User: The target is an ATP-cone domain-containing protein from Candidatus Methanofastidiosa.

Target sequence: MTDVIKRDGRRERFDEEKLKASILAAAREAGVMSKRGVEDLIENVSATVIAFSRGKKEVETKTLKDMILTDLDRVEKRISEAWREFDRTKQ

Starting minibinder: SEEEAEDEALRRELDAVIDRLEGAERFGDDEDEGAEEIDQEELKRLWALFFDVMRRMRERRARAQ

Predicted complex (target, then binder):
């Protein structure tokens, strides 16, 4: 029931599968898809953000993304570095 | 070897699933023109396939030890 507020102000239903897909993509870019427990890592990082979102009617996507990257910095920094690199080169 | 061929096939399946998931819009990005939308039904199917492939790869690695 949480809505996500995009940068342009649009509202969209929080989609946990999209969240997991983004972490997965970063993990592939980081070359850690063979790492033991990577699927559990994706689920655990996602669960923290999902739990945070459940207590709110709406959350900005930037806030959730910053939470994800901060958690990844602690658990597997290669993933968060790859995600930040992707963002940098995409633009 | 037969085991190597099976592992290669699983890796190809995994890569294909990840490529389709990566084609979806990223969480946290503002969606502009050019990003692909994947409907939720297909996205759930892709995740089920991802976990199934990962489980099979994990089982094969355990067997190879």
């Amino acid at each position: 029931m949480t809505d996500v507020i995009k940068r342009d102000g649009r509202r969209e239903r929080f989609d946990e599968e999209k969240l997991k897909a983004s972490i997965l993509a970063a993990a592939r870019e980081a070359g850690v898809m063979s790492k033991r427990g990577v699927e559990d890592l994706i689920e655990n990082v996602s669960a923290t953000v999902i739990a945070f979102s459940r207590g709110k009617k709406e959350v900005e996507t930037k806030t959730l993304k910053d939470m994800i990257l901060t958690d990844l910095d602690r658990v597997e920094k290669r993933i968060s570095e790859a995600w930040r690199e992707f963002d940098r080169t995409k633009q | 070897s037969e085991e190597e061929a099976e592992d290669e096939a699983l890796r190809r399946e995994l890569d294909a699933v990840i490529d389709r998931l990566e084609g979806a819009e990223r969480f946290g990005d503002d969606e502009d023109e050019g990003a692909e939308e994947i409907d939720q039904e297909e996205l759930k199917r892709l995740w089920a396939l991802f976990f199934d492939v990962m489980r099979r790869m994990r089982e094969r690695r355990a067997r190879a030890q």

Expert: All structures and binding outcomes here are computed predictions, so experiments might show something different.

User: What does R26E, in the binder's loop, do?

Expert: Predicted binding is about the same, so the starting design remains the incumbent. Arginine packs against target S22 and F86 and forms a salt bridge with target E29. Glutamate instead pairs with target K6 and makes backbone hydrogen bonds to target K6, K18 and S22. The two arrangements may roughly balance.

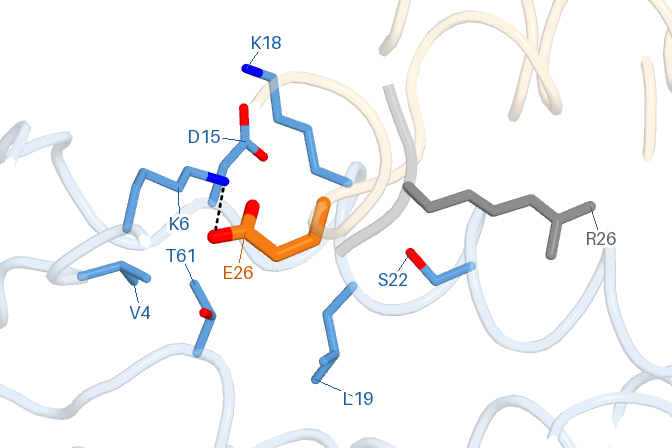
R26E is shown with the old side chain in gray, the new in orange, and target residues, including K6, K18 and S22, in blue. In every panel, a dashed line is a polar contact in that particular model; the text counts only contacts that most of the models share.

User: What about E25Q in the loop with Q40R in helix 2?

Expert: The variant ties with the incumbent in silico and is not kept. Neutral glutamine gives up binder E25's salt bridge to target K18 and only grazes that lysine. Binder position 40 hardly reaches the target with either side chain.

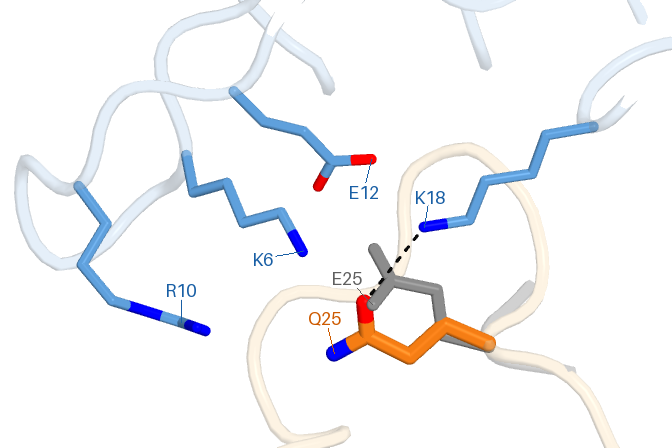
E25Q is shown with target K6, R10, E12 and K18.

User: And I18V in helix 1?

Expert: It leaves predicted binding essentially unchanged, and the incumbent stays. Valine, one carbon smaller, still rests against target L24 and R28 but loses target M33, a contact that seems dispensable here.

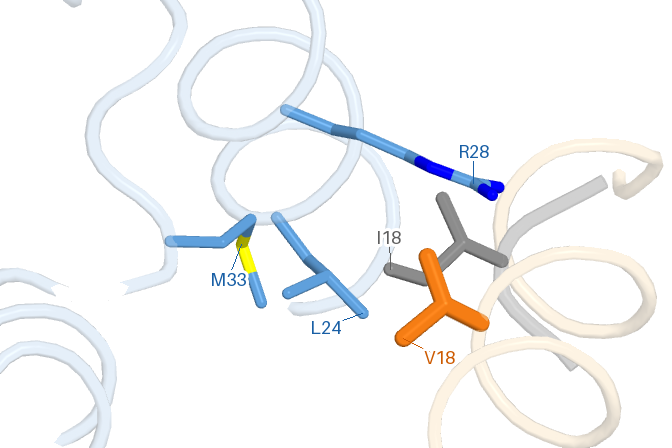
I18V appears beside target L24, R28 and M33.

User: How does R26L in the loop fare with K44R in helix 2?

Expert: The pair performs much like the incumbent in silico, so neither is carried forward. Leucine trades the salt bridge to target E29 for packing against target F14, K18 and L19, plus backbone hydrogen bonds. Binder E25 moves from target K18 to target S22 and A25, while binder position 44 loses a marginal contact with target E17.

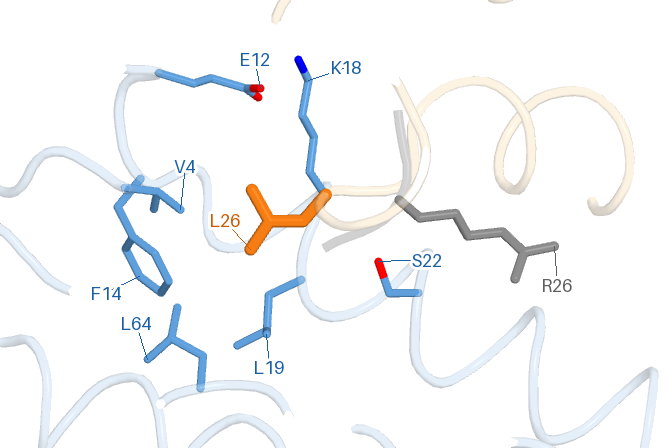
R26L is shown near target F14, K18 and L19, with the old binder laid onto the new pose.

User: What happens with A5E in helix 1?

Expert: No real change in binding is predicted, and the incumbent stands. Neither side chain makes lasting contact with the target, which probably explains why the added charge matters little.

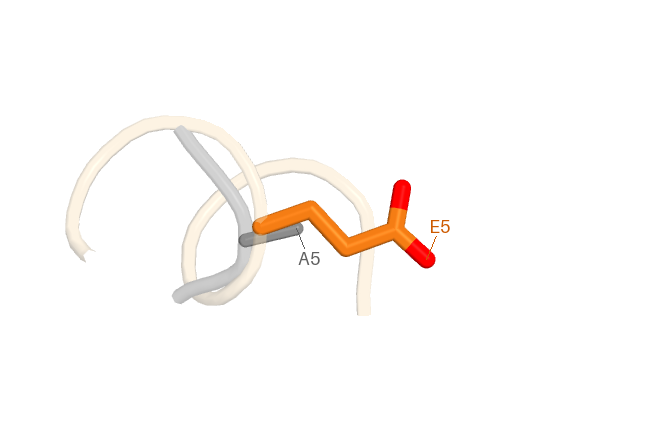
A5E is shown with the old binder laid onto the new pose and no target residue close enough to draw.

User: And R61H, near the end of helix 2?

Expert: This variant is level with the incumbent in silico and is set aside. Arginine only brushes target S34, and histidine has no stable partner, so there is apparently little to lose.

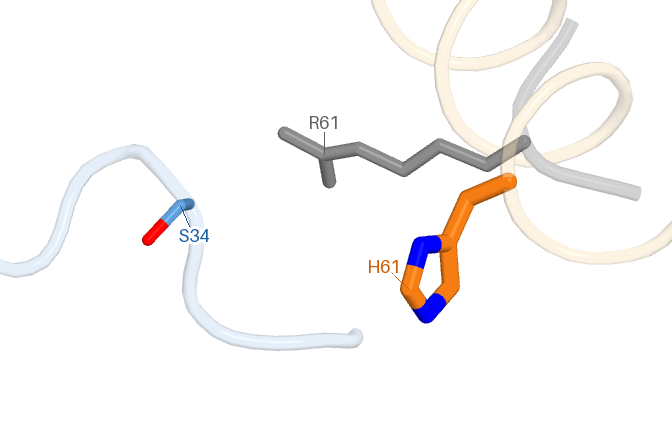
R61H appears with target S34.

User: What comes of D29K in the loop with F50L in helix 2?

Expert: Together they are predicted to impair binding and are dropped. In the incumbent, binder D29 pairs with target K90, though close to the like charge of target D87, and binder F50 lies against target L24, M33 and E39. Reversing the charge or removing the ring could each be costly, but the variant cannot be placed reliably, and neither substitution is isolated.

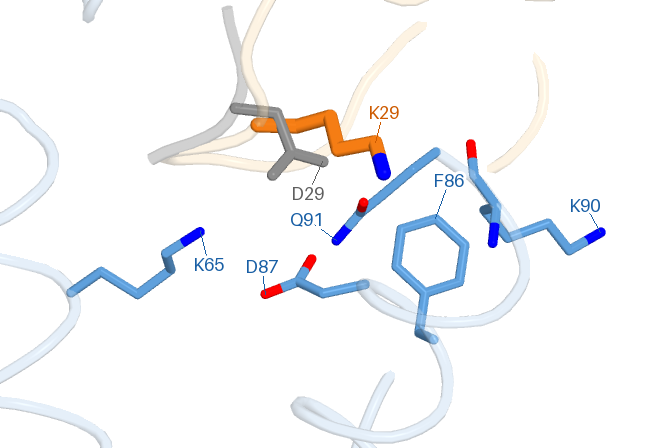
D29K is shown with target residues including F86, D87 and K90.

User: How about F51Y in helix 2?

Expert: It outperforms the starting design in silico and becomes the incumbent. Phenylalanine packs against target E39 and E43, whereas tyrosine hydrogen-bonds to E43, suggesting that a hydroxyl suits this acidic patch. Changes elsewhere may also count: binder D32 gains a salt bridge to target R10, while binder I18 and L21 lose some packing.

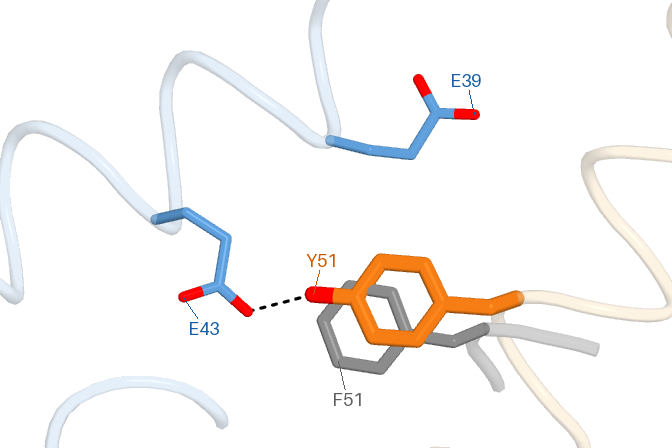
F51Y appears beside target E39 and E43.

User: With Y51 in the binder, what does the loop substitution E25I do?

Expert: It is predicted to impair binding, so glutamate stays. Binder E25 lies against target K18 in the incumbent. A branched, nonpolar side chain may suit this loop poorly, but the variant's pose is too uncertain to show why.

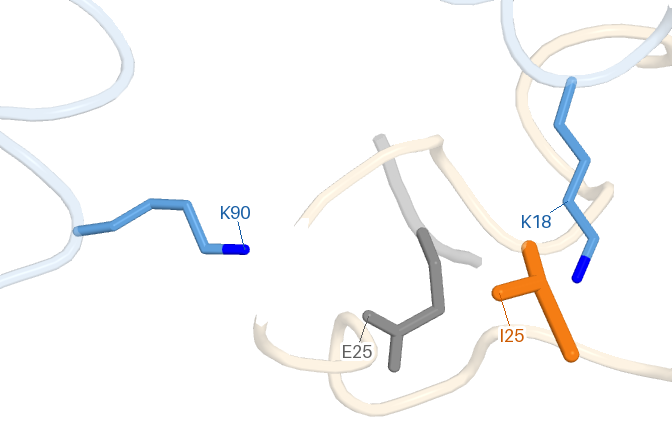
E25I is shown with target K18 and K90.

User: And D30W, also in the loop?

Expert: The variant underperforms in silico and is discarded. Aspartate forms a salt bridge with target R7. With tryptophan the binder shifts, and the ring settles against target L19, L64, K65 and I68. That new packing apparently fails to make up for the lost charge pair and the rearranged interface.

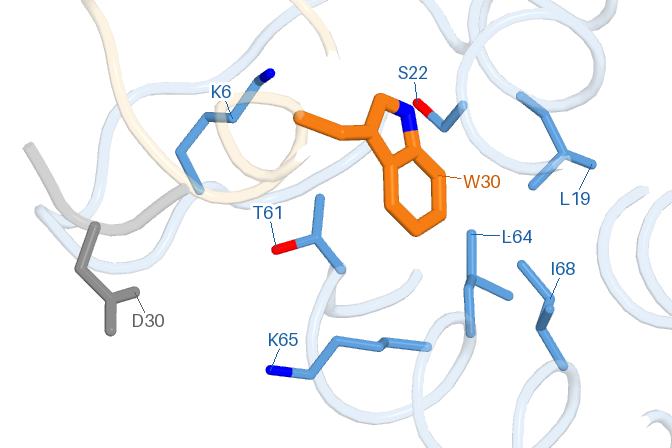
D30W is shown near target L19, L64, K65 and I68, with the old binder laid onto the new pose.

User: What about R26D in the loop with F50G in helix 2?

Expert: This pair is predicted to impair binding severely, and the incumbent holds. No dependable pose emerges. Aspartate puts a negative charge where binder R26 pairs with target E29. Glycine removes the ring that covers target L24, M33 and E39, and it also tends to destabilize helices. Either substitution, or both, could be responsible.

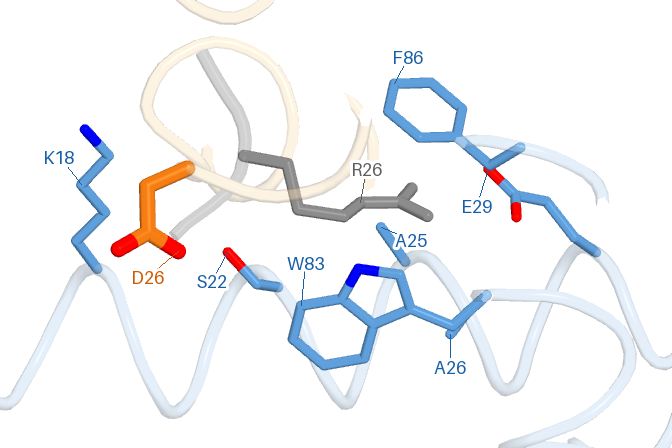
R26D is shown near target S22, E29, W83 and F86, with the variant laid onto the earlier design's pose.

User: How does E22A in helix 1 fare?

Expert: It is predicted to improve binding greatly, and joins F51Y in the new incumbent. Glutamate forms a salt bridge with target R28 but also sits near the negative charge of target E29. Alanine sheds both interactions and keeps the packing against target A25. Binder I18, L21 and F27 also gain contact with target M33, L24 and V4, respectively. Less repulsion and a closer fit plausibly outweigh the lost salt bridge.

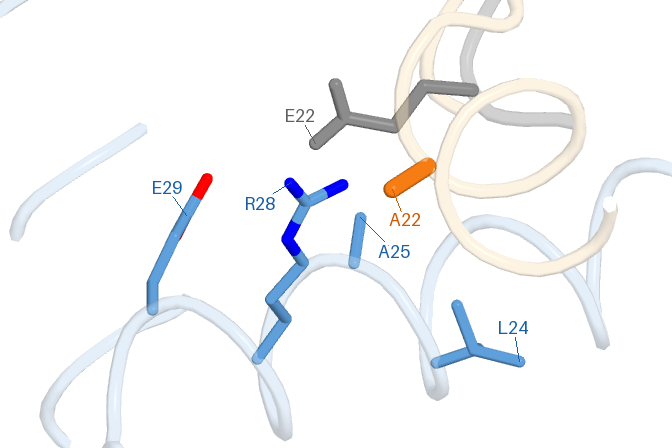
E22A appears with target L24, A25, R28 and E29.

User: What does the loop substitution E25Y do on that design?

Expert: It underperforms by a wide margin in silico and is not kept. Tyrosine rests against target K18 just as glutamate does, so the local contact does not explain the result. Farther away, binder Q40, L43 and K44 lose their packing against target D15, K18 and E17, respectively, hinting that helix 2 sits less snugly.

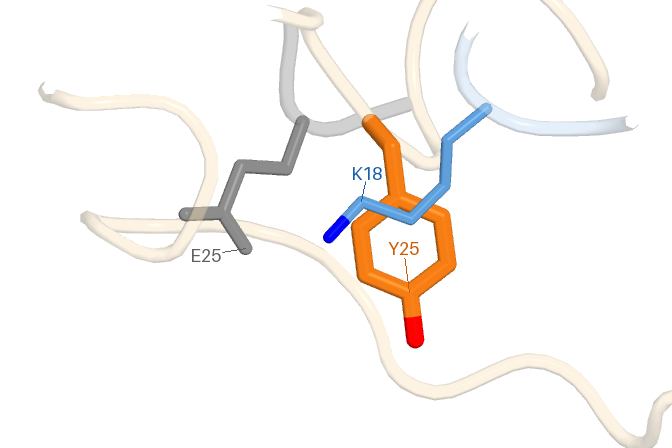
E25Y is shown beside target K18.

User: And D19E in helix 1 with R58D in helix 2?

Expert: Predicted binding hardly moves, so the incumbent remains. Binder position 19 loses its salt bridge to target R28, and binder position 58 swaps a salt bridge with target E39 for a like charge beside it. Both changes look unfavorable, so the contacts do not account for the tie, although salt bridges exposed to water often contribute little.

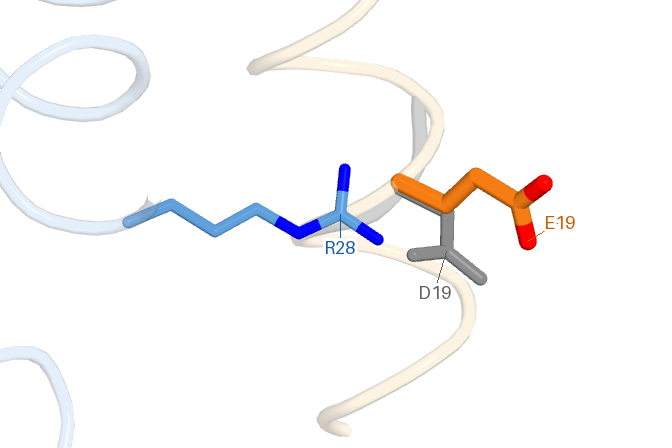
D19E appears with target R28.

User: What about I18V in helix 1 with W47F in helix 2?

Expert: The variant outperforms the incumbent in silico, and both substitutions are carried forward. Valine preserves the contacts with target R28 and M33. Phenylalanine keeps tryptophan's packing against target K20, A21 and L24, but gives up target I42 and E17, including a hydrogen bond to the E17 backbone. Binder R26 gains contact with target A25. The smaller ring may fit more easily, but I18V is tested alone only on the starting design, so the credit cannot be firmly assigned.

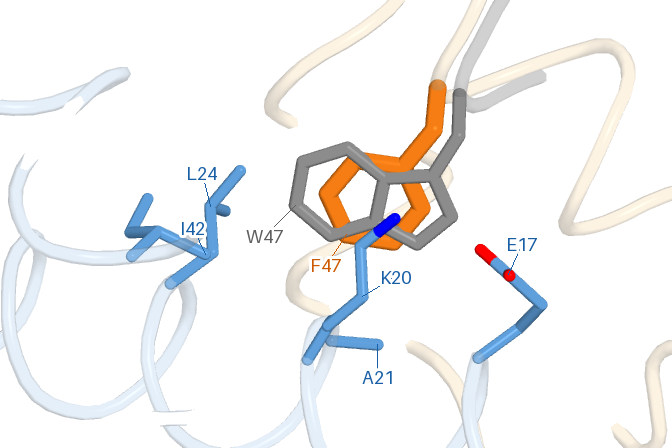
W47F is shown with target E17, K20, A21, L24 and I42.

User: What does R26L in the loop do by itself on this incumbent?

Expert: It is predicted to impair binding sharply, so arginine stays. Leucine abandons the salt bridge to target E29 and the packing against target F86 for target V4, F14, K18 and L19, and binder E25 loses its salt bridge to target K18. A similar rearrangement is tolerated in the earlier variant with K44R, so these contacts alone do not explain the drop. The cost seems to depend on the rest of the binder.

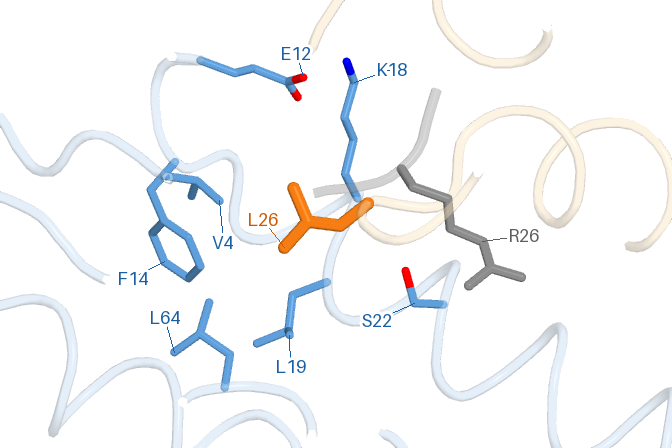
R26L is shown near target V4, F14, K18 and L19, with the old binder laid onto the new pose.

User: Which design is best overall?

Expert: The one carrying I18V, E22A, W47F and F51Y, which far outperforms the start in silico and has a confidently predicted interface.

Its sequence: SEEEAEDEALRRELDAVVDRLAGAERFGDDEDEGAEEIDQEELKRLFALFYDVMRRMRERRARAQ

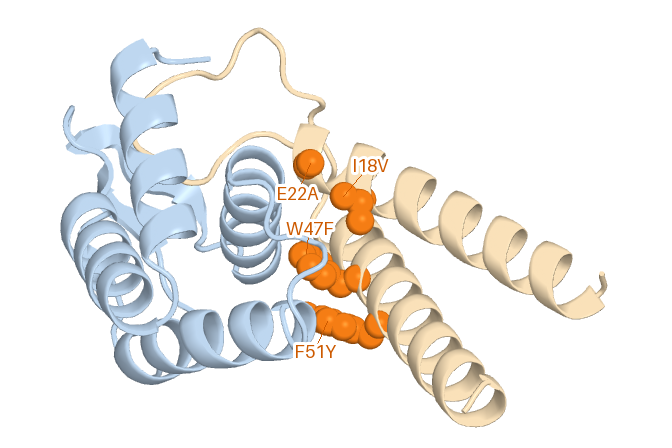
The final complex is shown with the target in pale blue, the binder in pale orange, and side chains that differ from the start as orange spheres.

User: What does this target want from a binder?

Expert: On the helices, the predictions favor nonpolar packing around target A21, L24, A25 and M33, supplied by binder V18, L21, A22, F47 and F50. The clearest preferences are a small, uncharged residue at binder position 22, near target E29, and a tyrosine at binder position 51 that can hydrogen-bond to target E43. The salt bridges from binder D19 and R58 appear less important.

In the loop, they favor binder F27 against target V4, F14, L19 and L64, flanked by complementary charges: binder E25 with target K18, binder R26 with target E29, and binder D29 and D30 with target R7. Glutamine is tolerated at binder position 25 in the starting design, so polarity may matter more there than charge.

The predictions argue against isoleucine or tyrosine at binder position 25, tryptophan at 30 and, in the final design, leucine at 26. Shrinking binder F50 also looks risky, though it is only tested alongside charge reversals in the loop.